# Side-chain swaps in a nanobody against copper-exporting P-type ATPase A

The target is copper-exporting P-type ATPase A from Bacteroidota, possibly a single domain of it.

Target sequence: MKIKYLISIITLLTLSCTLQAQQSEIQDKKNKSETIIIQTNGHCETCKNKIENELAFEKGIKDVVYDLSTSKVKVVYNPKKTNPDQIRRFIAKLGYDADDIKANNNHQTECKKNK

Starting nanobody, numbered sequentially along the chain: EVQLLESGGGLVQAGDSLRLSCAASGRTYSILAMGWFRQAPGKEREFVAAIDGLTDSTYYADSVKGRFTISRDNAKNTVYLQMNSLKPEDTAIYYCAAGVGTPEVDPLNIGDYNYWGQGTQVTVSS

A model of the two together, with the target as the first chain:
Amino acid sequence: MKIKYLISIITLLTLSCTLQAQQSEIQDKKNKSETIIIQTNGHCETCKNKIENELAFEKGIKDVVYDLSTSKVKVVYNPKKTNPDQIRRFIAKLGYDADDIKANNNHQTECKKNK
Amino acid sequence: EVQLLESGGGLVQAGDSLRLSCAASGRTYSILAMGWFRQAPGKEREFVAAIDGLTDSTYYADSVKGRFTISRDNAKNTVYLQMNSLKPEDTAIYYCAAGVGTPEVDPLNIGDYNYWGQGTQVTVSS
């Protein structure tokens, strides 16, 4: 009788541990994010604000941090919804170089007016 | 996913200089910080220097400030450690490390570095 209950308790404990590990694994896949740092050519506050504000609304973007001193942008994204190539092309569409992808149009004159 | 290859170690005399290199390959765009750590015999691995991937800010252990300089060549995905005025106490295996895949990496925290090189020996004789 005690041995039967011990086996039942051990089985229940191992099953509970397996379920918790599996749920944690599923949650990790569901919340998976990736980070990329992209070199741009925006040098002013207007450029920072435009890139941060426009990119933040794009599908799969979780966070955007632009560093004025290096003209780099850190982008946290969901790789199931977007990818580095799409992010670079969007920045180029806004008028800024993004790594080796050149800007589609010239917005650099906006920096002349404001910092 | 990220591979790190150190070079430039060797045997030198006190007062000499050495330059360590760390070439990164793979998903290098995901590297949030790169750092140098060292381990002397019988001691724990300790922080030496780091560079932030976004800001290019540099960080140094107090024991190496003014003597060591970390720098990066983005075109080659390579980080350097220039070591000047070397002392016998600098003798160690030097490891390159990268912080990848988290939204935040503390460049000073060894636990935030998840990719490591195999190490290069630096020996400073008196």
């Amino acid at each position: 009788m005690k041995i039967k209950y011990l086996i039942s308790i051990i089985t229940l404990l191992t099953l509970s541990c397996t379920l918790q590990a599996q749920q944690s694994e599923i949650q990790d896949k569901k919340n998976k994010s990736e980070t990329i740092i992209i070199q741009t050519n925006g040098h002013c506050e207007t450029c920072k604000n435009k890139i941060e504000n426009e990119l933040a609304f794009e599908k799969g973007i979780k966070d955007v941090v632009y560093d004025l001193s290096t003209s780099k942008v850190k982008v946290v994204y969901n790789p199931k919804k977007t990818n580095p190539d799409q992010i670079r092309r969007f920045i180029a569409k806004l008028g800024y170089d993004a790594d080796d992808i050149k800007a589609n149009n010239n917005h650099q004159t906006e920096c002349k007016k404001n910092k | 996913e990220v591979q790190l290859l150190e070079s430039g170690g060797g045997l030198v005399q006190a007062g000499d200089s050495l330059r360590l290199s760390c070439a990164a390959s793979g998903r290098t765009y995901s590297i949030l910080a790169m750092g140098w750590f060292r381990q002397a015999p019988g001691k724990e691995r300790e922080f030496v220097a780091a560079i932030d991937g976004l800001t290019d800010s540099t960080y140094y252990a107090d024991s190496v400030k003014g003597r060591f300089t970390i720098s990066r060549d983005n075109a080659k995905n390579t980080v350097y450690l220039q070591m000047n005025s070397l002392k016998p106490e600098d003798t160690a295996i030097y490891y390159c490390a990268a912080g990848v895949g988290t939204p935040e990496v503390d460049p000073l925290n060894i636990g935030d570095y998840n990719y490591w090189g195999q190490g290069t020996q630096v020996t400073v004789s008196s």

All structures and binding outcomes here are computational estimates, and none has been measured.

## CDR2 position 54 and the CDR1 contacts

The nanobody swap L54E is strongly disfavored by the calculation. In the starting design, L54 of CDR2 rests against target D67, K72, V73 and K74 and forms a backbone hydrogen bond to target T70. The mutant yields no reliable bound model. Although two lysines are nearby, the site probably needs a nonpolar side chain, and glutamate may also be repelled by D67. The starting design remains the current lead.

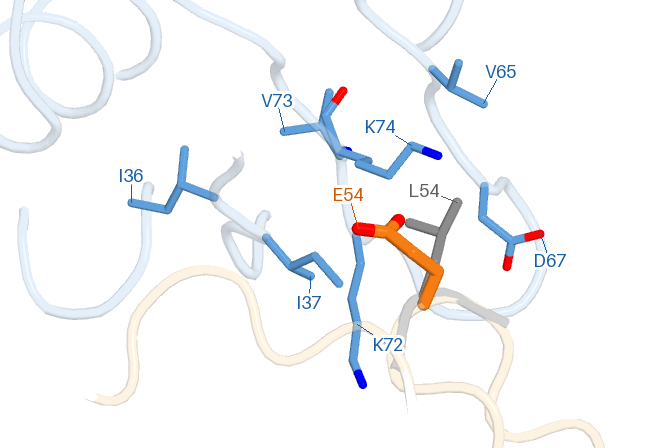
L54E among target D67, K72, V73 and K74, with the old side chain in gray, the new one in orange and target residues in blue. The close-ups each come from a single predicted structure, whose polar contacts are dashed; the discussion ignores those that don't recur across predictions.

With Y29E in CDR1, predicted binding is improved. The tyrosine lies against target I36 and P84, and its backbone hydrogen-bonds to that of target I37. Glutamate gives up P84 but keeps the other contacts, so the contacts alone do not explain the gain. Attraction to the nearby target R88 is one possibility. This mutant becomes the current lead.

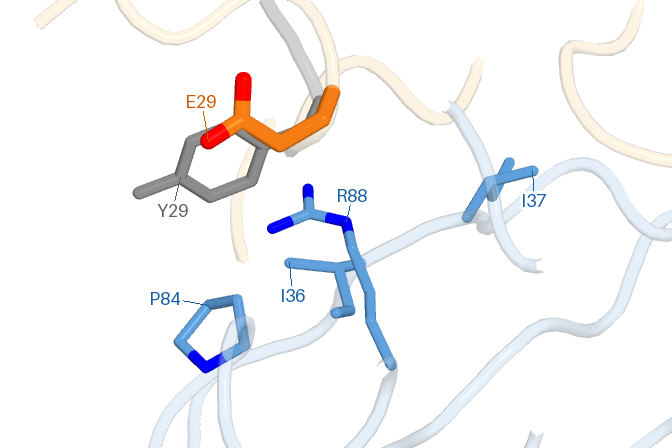
Y29E beside target I36, I37, P84 and R88.

The pair L32V and L54V is predicted to be highly damaging, and both swaps are dropped. In the current lead, nanobody L32 covers target T35 and I37, while L54 occupies the patch around target V73. No dependable complex emerges for the mutant. Valine is still hydrophobic but is shorter and branches closer to the backbone, so it may fail to reach either surface. The two effects cannot be separated.

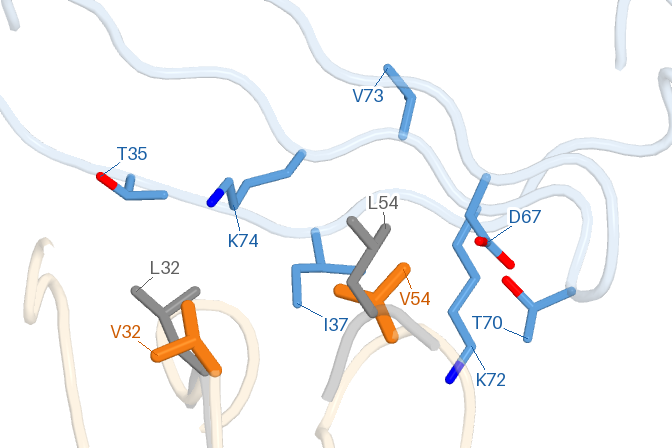
L32V and L54V with target T35, I37, D67, K72, V73 and K74.

L32Q alone sharply reduces predicted binding and is not kept. The leucine's contact with target T35 and I37 has no clear successor, because the mutant cannot be placed with confidence. Glutamine has ample reach, which suggests that the trouble lies in setting a polar amide against the hydrocarbon of I37.

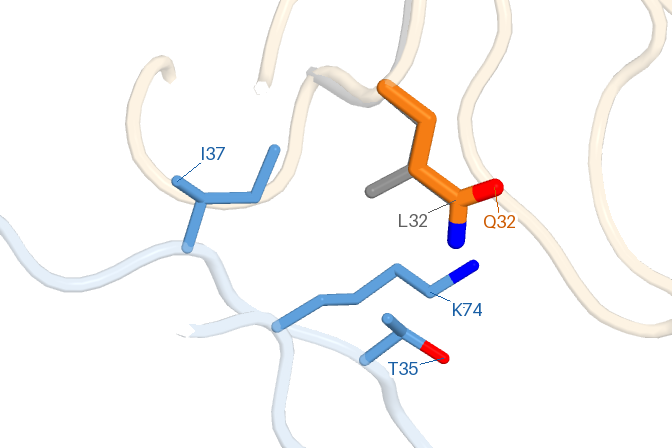
L32Q near target T35, I37 and K74.

## CDR2 beside target D67 and K72, with CDR1 partners

When L32V is combined with T55L, the modelled interaction gets much weaker, and the current lead stands. Nanobody T55 sits against target D67, and L32 against target T35 and I37, whereas the mutant has no trustworthy bound arrangement. A bulkier, nonpolar residue may be a poor neighbor for the aspartate. However, L32V appears in both this mutant and the earlier valine pair, and could account for either loss.

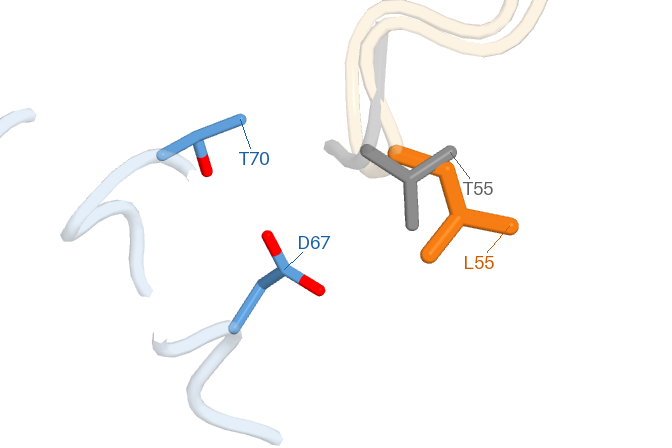
T55L near target D67 and T70.

The calculation strongly disfavors T55R, which is discarded. Arginine could in principle turn the threonine's contact with target D67 into a salt bridge, yet no credible complex is obtained. The position may lack room for a long side chain, or the added positive charge may sit badly near target K72.

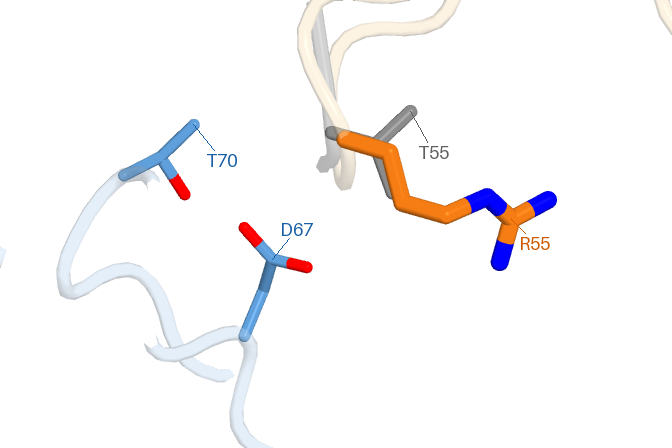
T55R near target D67 and T70.

S30Y together with L54E greatly reduces predicted binding, so neither is retained. Nanobody S30 only grazes target T35 and I36 in the current lead, while L54 makes its broad contact from target D67 to K74. The mutant's position on the target is unresolved. Since L54E had the same effect by itself, this result says little about tyrosine at position 30.

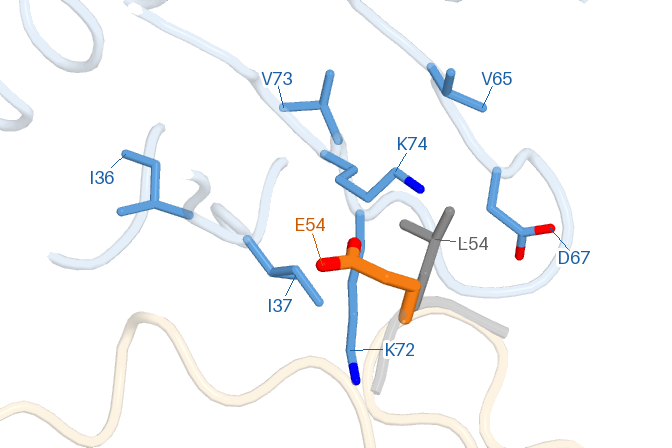
L54E among target I37, V65, D67, K72, V73 and K74.

Pairing E29Y with G53K is predicted to be severely damaging, and the current lead is unchanged. Beforehand, nanobody E29 contacts target I36 and I37, and G53 makes a backbone hydrogen bond to target K72. Afterwards there is no reliable bound model. Restoring Y29 makes this mutant simply the starting design plus G53K, which points to the lysine as the cause of the lost fit. It plausibly crowds the loop and brings a like charge toward K72.

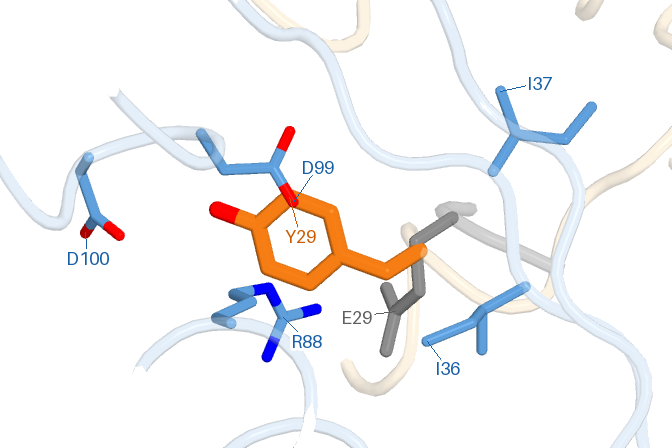
E29Y with target I36, I37 and R88.

## Contacts along the target strands

The modelled interaction gets stronger with S30Q. Where serine merely brushes target T35 and I36, glutamine forms a hydrogen bond to target E34. Nanobody R27 also gains a hydrogen bond to target Y77. The longer polar side chain apparently reaches a partner that serine cannot, and it may help settle CDR1 against the strand. S30Q joins Y29E in the current lead.

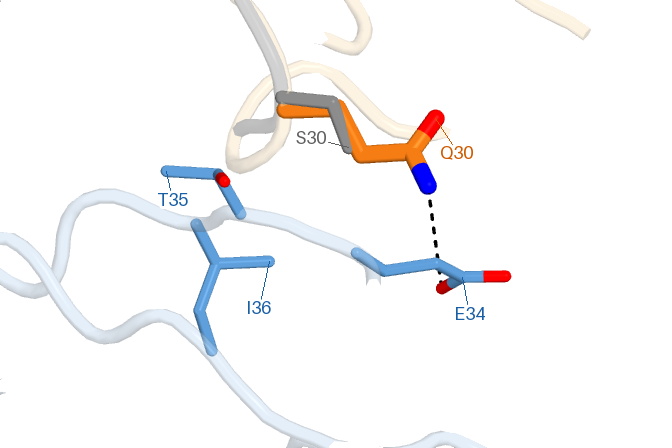
S30Q beside target E34, T35 and I36.

The double swap G53S and L54F is predicted to be advantageous. Nanobody S53 keeps the backbone hydrogen bond to target K72. F54 preserves all of the leucine's contacts and extends them to target I37, V65 and Y66. In CDR3, nanobody T102 gains hydrogen bonds to target T35, including one to its backbone.

A larger aromatic side chain covering more of this patch is a plausible source of the gain, but neither swap is tested alone, so the credit is shared. Both enter the current lead.

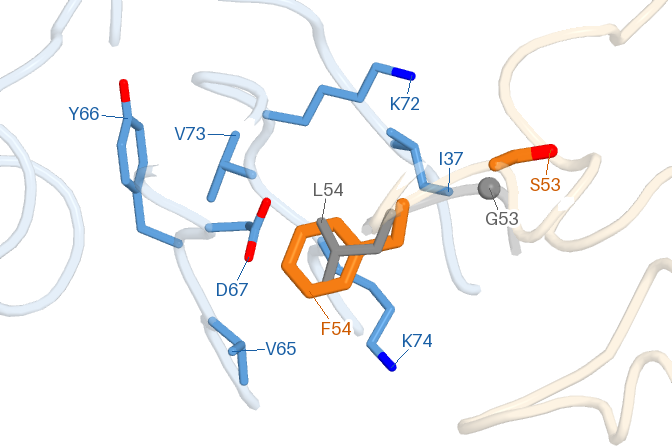
G53S and L54F with target I37, V65, Y66, D67, K72, V73 and K74.

## CDR1 positions 29 and 31 and the CDR2 edge

Reversing the earlier swap with E29Y makes the modelled interaction far weaker. In the current lead, nanobody E29 forms a salt bridge with target R88 as well as contacting I36 and I37. Tyrosine keeps the latter contacts and regains target P84, but cannot form the bridge.

Other contacts shift too. Nanobody R27 loses its links to target E34 and Y77, and T102 leaves target S33, while nanobody P103 picks up target K74 and V76. The charge pair thus seems to be worth more than the aromatic contact and may help hold the neighboring contacts in place. E29 stays.

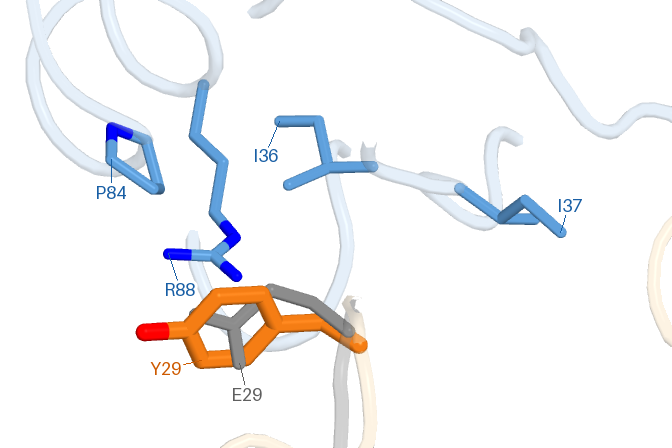
E29Y beside target I36, I37, P84 and R88.

I31E is heavily disfavored by the calculation and is left out. Both isoleucine and glutamate make only glancing contact with target I37, so direct contacts do not explain the drop. Elsewhere, nanobody R27 loses its hydrogen bond to target Y77, and T102 loses target S33 and its hydrogen bond to the T35 backbone. I31 may support the shape of CDR1 in a way that a charged residue cannot.

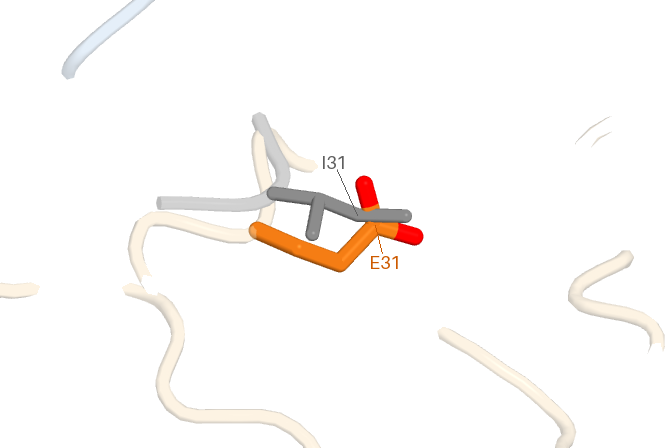
I31E, with no target residue close enough to be drawn.

Predicted binding is reduced by D56G, and the aspartate is retained. Nanobody D56 lies against target T70 and forms a salt bridge with target K72, whereas glycine scarcely reaches T70 and has no charge to offer. CDR3 again shifts, with T102 losing target S33 and T35 and P103 gaining target K74 and V76. The missing salt bridge is the likeliest cause, perhaps compounded by a more flexible loop.

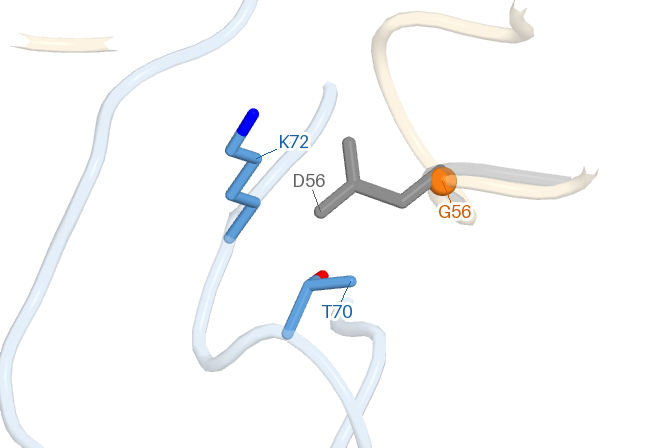
D56G near target T70 and K72.

For E29I, the calculation predicts a large loss, and the swap is not adopted. Glutamate supplies contact with target I36, the backbone hydrogen bond to I37 and the salt bridge to R88, while the isoleucine mutant gives no convincing complex. As with tyrosine, the absence of negative charge probably matters. Branching next to the backbone may additionally disturb the pairing with I37.

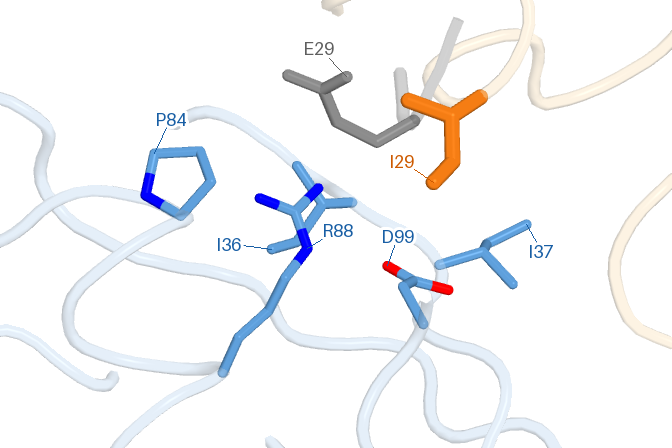
E29I beside target I36, I37, P84 and R88.

I31V is predicted to be tolerated, with binding essentially unchanged. Valine, like isoleucine, only skims target I37. Set beside I31E, this suggests that nonpolar character matters more here than exact size. With no clear gain, the current lead keeps I31.

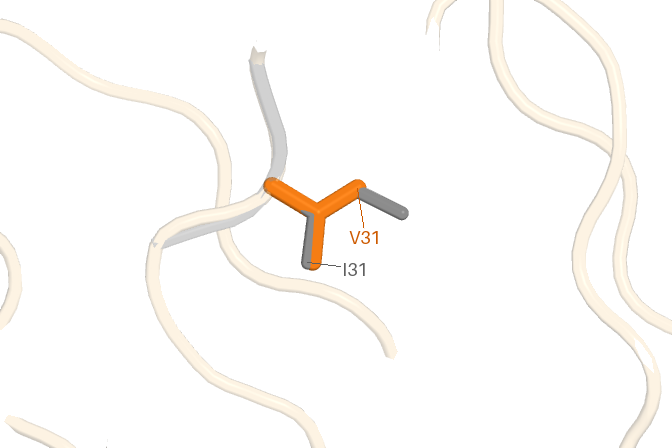
I31V, with no target residue near enough to appear.

## The resulting interface

The best design carries Y29E, S30Q, G53S and L54F. Its predicted binding is much improved over the start, and its interface is modelled with confidence.

Final nanobody sequence: EVQLLESGGGLVQAGDSLRLSCAASGRTEQILAMGWFRQAPGKEREFVAAIDSFTDSTYYADSVKGRFTISRDNAKNTVYLQMNSLKPEDTAIYYCAAGVGTPEVDPLNIGDYNYWGQGTQVTVSS

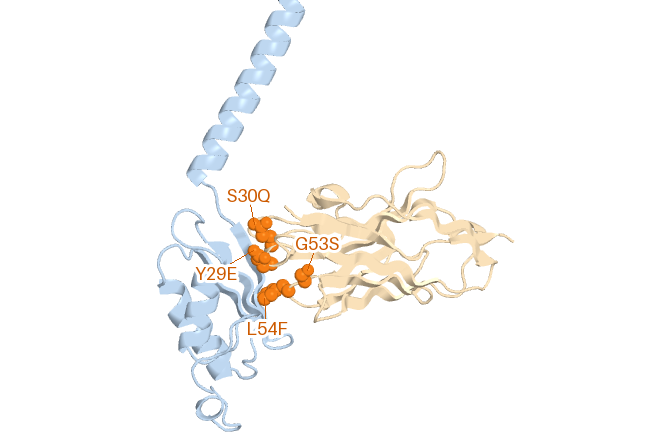
The whole final complex, with the target in pale blue, the nanobody in pale orange and side chains that differ from the start as orange spheres.

The predictions favor a binder with hydrophobic contacts flanked by matched charges. In CDR2, position 54 suits a large nonpolar side chain spanning target I37, V65 to D67 and K72 to K74. The best combination found places F54 next to a small S53, with D56 paired to target K72.

In CDR1, the calculation favors glutamate at position 29 for target R88, with its backbone bonded to target I37. It also favors glutamine at 30 for target E34, leucine at 32 over target T35 and I37, and isoleucine or valine at 31. Nanobody R27 adds links to target E34 and Y77, and T102 in CDR3 engages target S33 and T35, though neither position is varied.

The predictions argue against glutamate at nanobody positions 31 and 54, glutamine at 32, and long positive side chains at 53 and 55. They also disfavor removing the acidic side chains at 29 and 56. On this target, a charge is favored where it forms a specific pair, and an opposite charge somewhere nearby is not enough.